Replacing residues in a nanobody against a fungal cupin domain

The target is an (S)-ureidoglycine aminohydrolase cupin domain-containing protein from Pucciniomycotina, and the binder is a 119-residue nanobody. All structures and binding changes here are computer predictions, not laboratory observations.

Target sequence: MPGLELAKDAVHQHKLTTLTATAAIDDVFASDDAVKPISGGVFTVTAGDDLLKYTYHYDELKVILEGTIVLEDADSGNKLEATAGDIINIKKGTTVIFSSPDAGRAFYVGQRKLRDF

Starting binder: QVQLAETGGGLVQPGGARTLSCAASESVTKFQTLGWYRQAPGKPRELVAEIKVGGRTNYGDSLKGRFTISRDNAANTVNLQMNNLAPEDTALYYCNAKIFRGGDLVDYWGQGTQVTVSS

Predicted structure:
Amino acid sequence: MPGLELAKDAVHQHKLTTLTATAAIDDVFASDDAVKPISGGVFTVTAGDDLLKYTYHYDELKVILEGTIVLEDADSGNKLEATAGDIINIKKGTTVIFSSPDAGRAFYVGQRKLRDF
Amino acid sequence: QVQLAETGGGLVQPGGARTLSCAASESVTKFQTLGWYRQAPGKPRELVAEIKVGGRTNYGDSLKGRFTISRDNAANTVNLQMNNLAPEDTALYYCNAKIFRGGDLVDYWGQGTQVTVSS
């Protein structure tokens, strides 16, 4: 169905699911395209030892809204330290270790169905 | 589908040592957690050792110091060095790997390898 939807202040208000003690996520909206869906949501990282390592089976773009998120490619060892306004391109097949020296918050869009992260 | 294959089990004398190895069908760098569990007859399966993201290790109660877990990225294995073995270490030892699928931390298990410490 065509239309517009608004989730007011979702980057702060949307309830996230904890994956590890340092990382939380949830989709806010997804398209309903059967072949090329996109899903977008909020991701947070805090300081600590219980880090999230995730292998992407889809392409994702991520923009940092607040703070700092460190992304390490687990295979190459390449590290990106991203802060507010930075946009990250995560290509399908990449294994990423997420950390932060303090805290970070991002909006993302991945090419996948709702909550198929 | 992740497949795990354990090797290195067998009969060991008390005080002996043994290394178990687990080969994975995917790169060992992809997993959130890699580990070893064991199950003795009549007992529940219990954690022996695990490696978490960043290389942090966790061991079952009273096993630290005798047992050492390591990951070999080049050989694509996770290994368990067991020292000073005693009859109470007799068990079926299972390789375990955990990876996130969506919001769920999914477990994969090997078939197990028997370690028997005879008195």

Residues are numbered sequentially along each chain, without an antibody numbering scheme. The binder sits against the target strand running through K53. In CDR1, T29 hydrogen-bonds to target K53 and D75, K30 rests on target T55, and Q32 bonds to the backbone of target L51 and K53. In CDR2, V53 lies against target L51, K53 and I97, while R56 reaches target D49. In CDR3, F100 covers target L19, T20, L52 and Y54, and G102 pairs backbones with target F117. Framework residue R71 sits near the like charge of target K53.

Each trial is compared with the working design, the best one so far.

Trial 1 makes two replacements, R to S at position 56 and G to A at position 103, and predicted binding improves. S56 gives up arginine's hold on target D49, but A103 settles against target F117, which glycine only grazed. The added methyl group may outweigh the loss. Both replacements enter the working design.

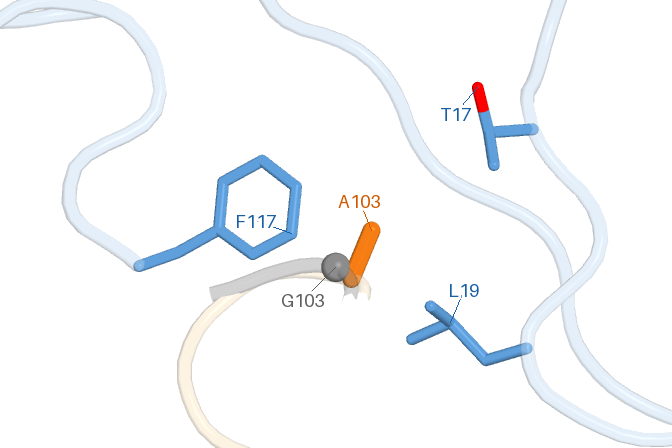
G to A at position 103 near target T17, L19 and F117, with the old side chain gray, the new one orange and target residues blue. Throughout, dashed lines are the polar contacts of just the one model drawn; the text counts only contacts that most of the models share.

For trial 2, K to S at position 30 with V to R at position 53, the computed verdict is strongly unfavorable. The binder has no reliable placement. Serine shortens the side chain that lay on target T55, and arginine brings bulk and positive charge beside target K53, so either could be responsible.

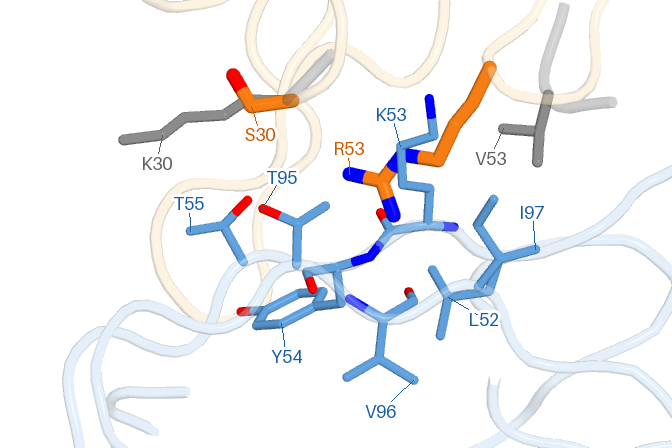
V to R at position 53 and K to S at position 30, overlaid on the earlier pose near target K53, T55 and I97.

In trial 3, K to L at position 30 and F to I at position 100 appear to impair modelled binding severely. The docking is uncertain, but isoleucine plausibly cannot cover target L19, T20, L52 and Y54 as a flat ring does. Leucine's share of the loss is unknown.

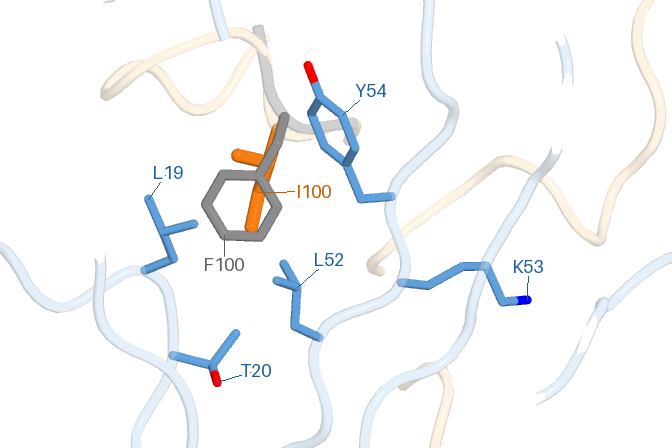
F to I at position 100 beside target L19, T20, L52 and Y54.

Trial 4, G to N at position 102 and A to I at position 103, presumably makes the binder far inferior to the working design. No trustworthy complex emerges. Two larger side chains may crowd the loop where it meets target F117.

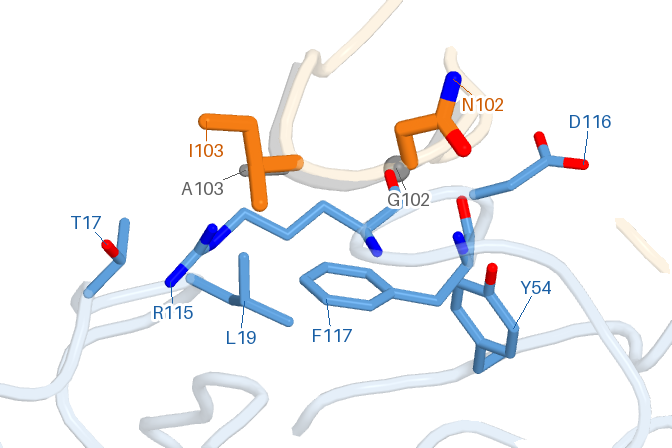
G to N at position 102 and A to I at position 103 near target L19, Y54 and F117.

In trial 5, K to N at position 30 and S to R at position 56 boost predicted binding. N30 trades lysine's contact with target T55 for a hydrogen bond to target T95, a natural partner for a small amide. The restored R56 again leans on target D49 and bonds to its backbone. Either may help, and both carry forward. This working design also has backbone hydrogen bonds from binder F31 to target K53 and from binder G102 to target Y54.

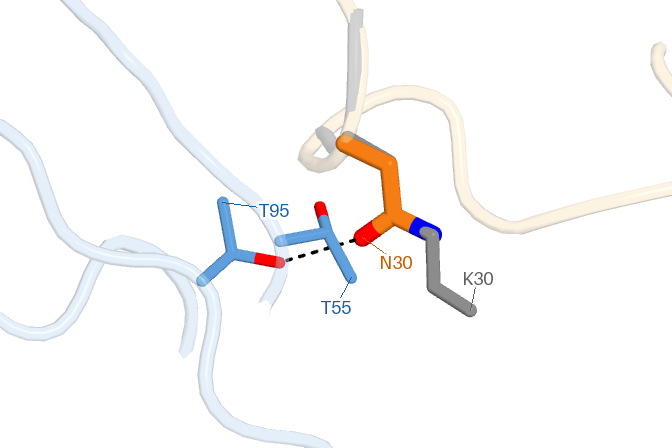
K to N at position 30 beside target T55 and T95.

Trial 6 brings T to I at position 29 and I to L at position 99, and predicted binding is about unchanged. I29 keeps its backbone bond to target K53 but, lacking a hydroxyl, simply rests against target D75. Neither residue at 99 makes lasting contact. Binder N30 gains contact with target T55, while the F31 and G102 bonds just described disappear, perhaps an even exchange. The working design stays.

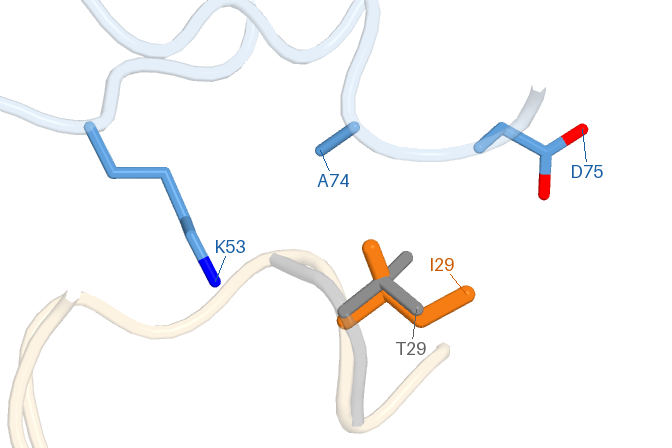
T to I at position 29 near target K53, A74 and D75.

Looking at trial 7, T to I at position 29 with F to L at position 100, the prediction is very unfavorable. I29 behaves as before and the same two backbone bonds go, but L100 now only brushes target L19 and L52. Comparison with trial 6 points to the missing aromatic ring as the likely cost.

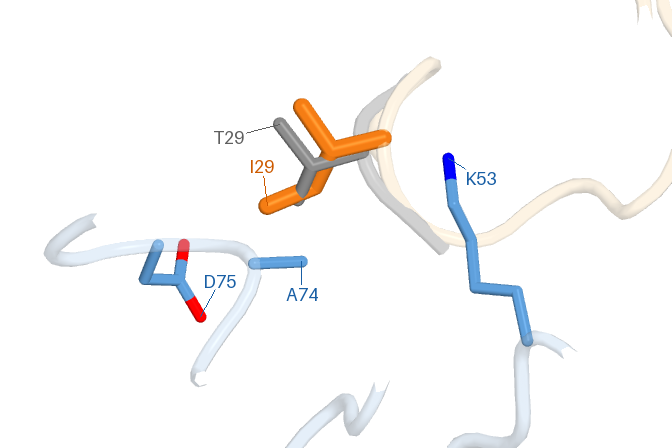
T to I at position 29, shown with target K53, A74 and D75.

Trial 8, T to V at position 29 and V to I at position 53, appears to damage computed binding badly. V29 keeps the backbone bond to target K53 but loses target D75, and binder R56 stops resting on target D49. I53 touches the same residues valine did. These modest shifts do not fully explain so large a drop.

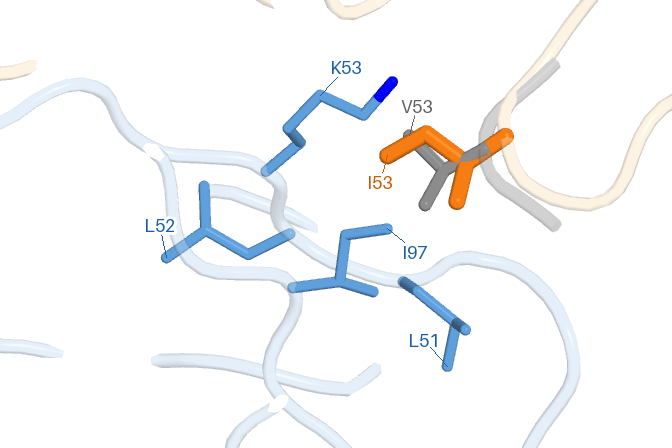
V to I at position 53 among target L51, L52, K53 and I97.

With trial 9, F to M at position 100 and G to A at position 102, the binder is expected to fall far below the working design. Its position becomes uncertain. Flexible methionine may be a poor substitute for the ring, and even a methyl group could disturb glycine's backbone bonds to target Y54 and F117.

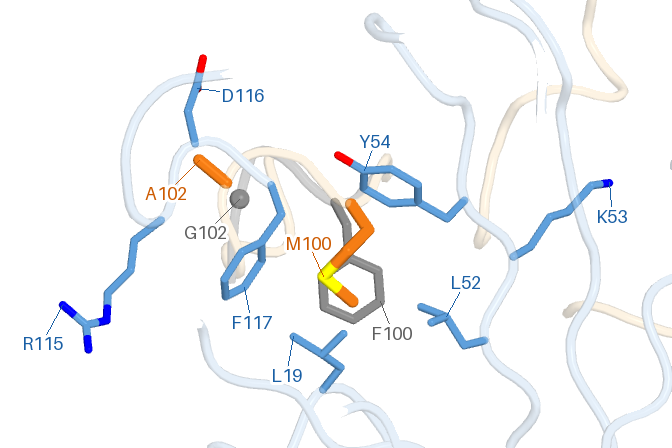
F to M at position 100 and G to A at position 102 near target L19, L52, Y54 and F117.

In trial 10, T to R at position 29 and F to L at position 31 sharply reduce predicted binding. No dependable arrangement is found. Both original residues bond to target K53 through their backbones, and the new side chains may unsettle that stretch of CDR1.

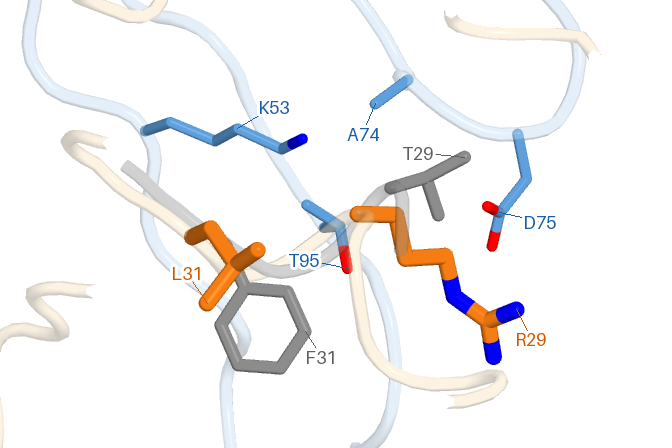
T to R at position 29 and F to L at position 31 near target K53, D75 and T95.

Trial 11 pairs Q to N at position 32 with G to Q at position 102, and modelled binding is much weakened. The fit is unresolved. Asparagine is one carbon shorter than glutamine and may not reach the backbone of target L51 and K53, though the lost glycine could matter as much.

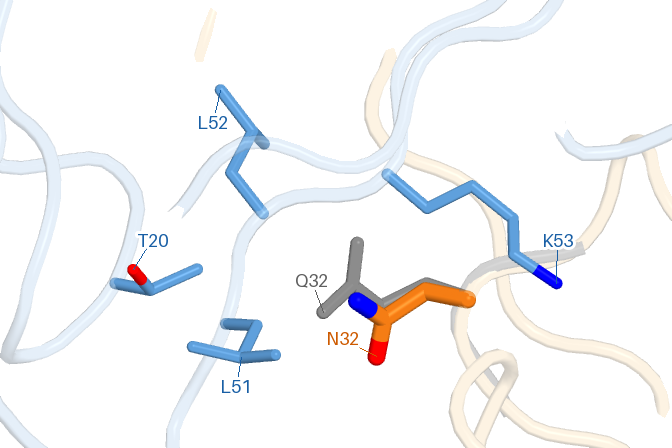
Q to N at position 32, overlaid on the earlier pose near target L51, L52 and K53.

For trial 12, I to E at position 99 and A to G at position 103, the computed verdict is heavily unfavorable. Position 99 still makes no lasting contact, and both alanine and glycine at 103 touch the target only lightly here. The bonds from binder F31 to target K53 and binder G102 to target Y54 vanish, but trial 6 tolerated that. A change in CDR3's shape is one possible explanation.

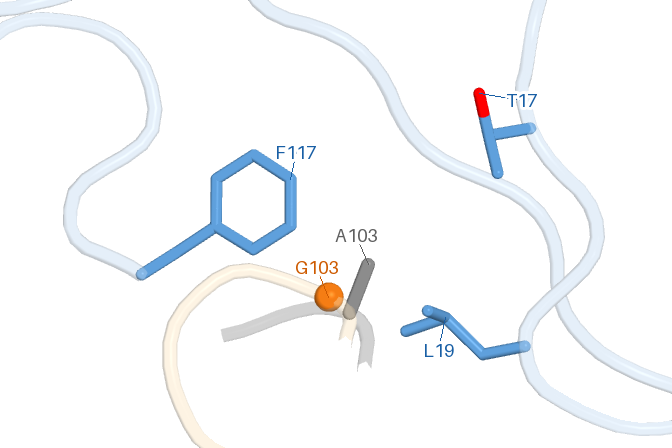
A to G at position 103 beside target T17, L19 and F117.

Trial 13, T to R at position 29 and G to W at position 102, appears to hurt predicted binding greatly. The model cannot place the binder with confidence. Both side chains grow considerably where the backbone approaches the target, at K53 and F117 respectively, so crowding is plausible.

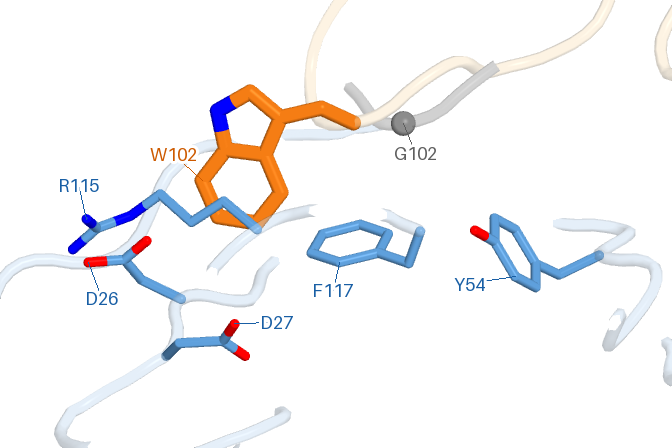
G to W at position 102 near target Y54, R115 and F117.

Trial 14, F to V at position 100 and G to Y at position 102, presumably leaves the binder inferior to the working design. V100 touches target Y54 and F117 but abandons L19, T20 and L52. Y102 keeps the backbone bond to target F117, so a large residue can fit, but loses the one to Y54. Binder F31 also loses its bond to target K53. New bonds from binder N30 to target T55 and binder A103 to target F117 apparently cannot compensate.

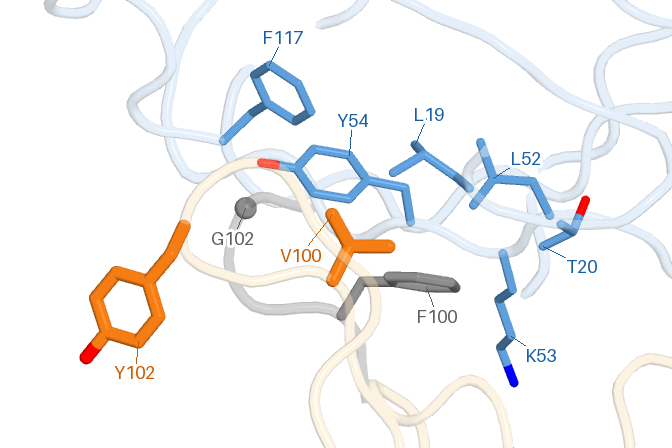
F to V at position 100 and G to Y at position 102 among target L19, L52, Y54 and F117.

In trial 15, T to W at position 29 and V to D at position 53 cut expected binding steeply. No clear docking survives. Tryptophan may be too bulky beside target D75, and aspartate puts a charge where valine met the greasy target L51 and I97.

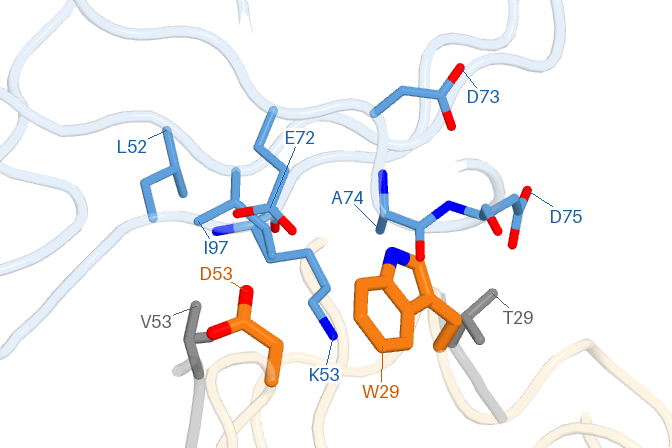
T to W at position 29 and V to D at position 53, overlaid on the earlier pose near target K53, D75 and I97.

Trial 16 combines Q to F at position 32 with G to S at position 54, and predicted binding is far weaker. The placement is again unreliable. A phenyl ring cannot make glutamine's hydrogen bonds to target L51 and K53. Binder G54 had no lasting contact, though serine could alter its loop.

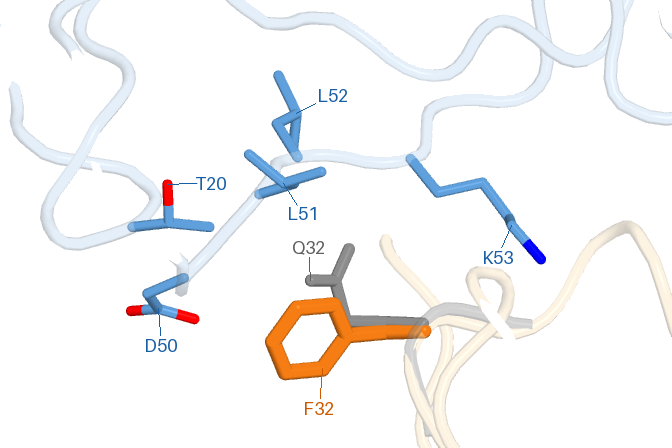
Q to F at position 32, overlaid on the earlier pose near target L51, L52 and K53.

Looking at trial 17, T to I at position 29 with G to D at position 55, the prediction is favorable. I29 again rests on target D75 and keeps its bond to target K53, and binder N30 adds contact with target T55. D55 has no persistent partner. Since I29 brought no gain in trial 6, aspartate may help indirectly, through loop shape or charge. Both replacements join the working design.

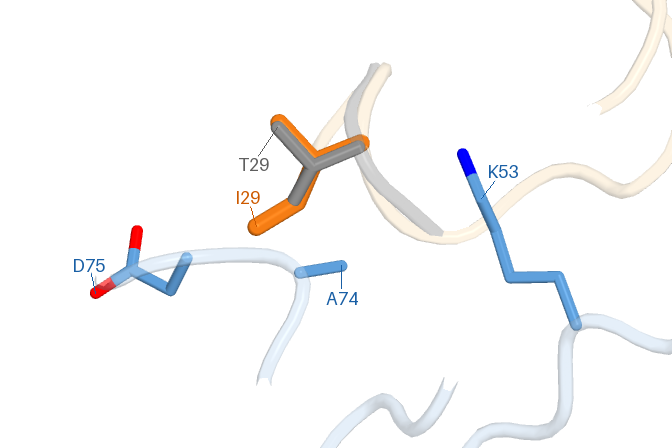
T to I at position 29 alongside target K53, A74 and D75.

Trial 18, N to F at position 30 and G to E at position 102, appears to impair computed binding severely. F30 loses the hydrogen bond to target T95 and only skims the surface. E102 retains the backbone bond to target F117 but brings negative charge near target D116. Binder A103 gains a backbone bond to target F117 and binder R71 no longer sits close to target K53, evidently too little to compensate.

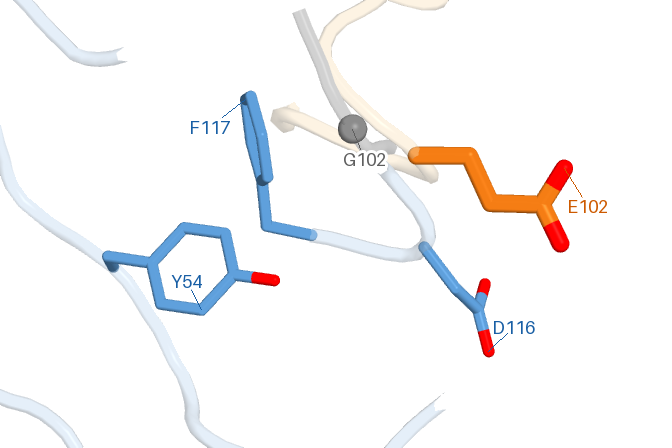
G to E at position 102 near target Y54, D116 and F117.

The best design overall comes from trial 17. It differs from the start by I29, N30, D55 and A103, is predicted to bind far better, and has a confidently modelled interface.

Final binder: QVQLAETGGGLVQPGGARTLSCAASESVINFQTLGWYRQAPGKPRELVAEIKVGDRTNYGDSLKGRFTISRDNAANTVNLQMNNLAPEDTALYYCNAKIFRGADLVDYWGQGTQVTVSS

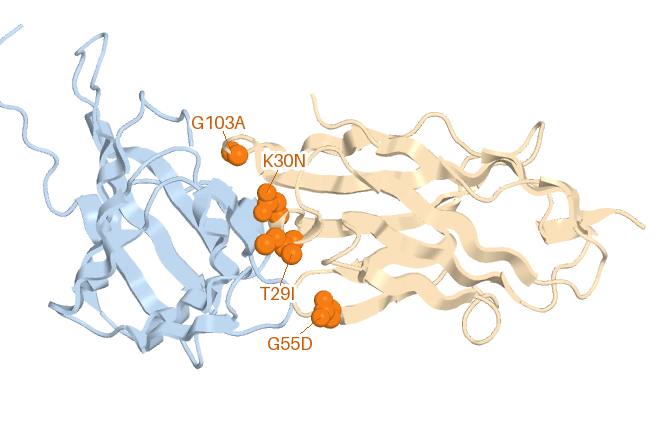
The whole final complex, with the target pale blue, the binder pale orange and side chains that differ from the start as orange spheres.

Because replacements came in pairs, the lessons for single positions are inferences. The predictions favor a CDR1 that follows the target strand: isoleucine or threonine at 29 against target K53 and D75, a small amide at 30 for target T55 and T95, and glutamine at 32 to reach the target backbone. In CDR2, they favor compact, hydrophobic V53 against target L51 and I97, with R56 on target D49 and D55 as a possible indirect aid. In CDR3, they favor aromatic F100 across target L19, T20, L52 and Y54, followed by G102 and small A103 at target F117.

The predictions argue against very large residues at 29, charge at 53, shortening or removing the amide at 32, and trading the ring at 100 for an aliphatic chain. Every pair that replaces G102 also fares worse, and an acid there has the added drawback of facing target D116.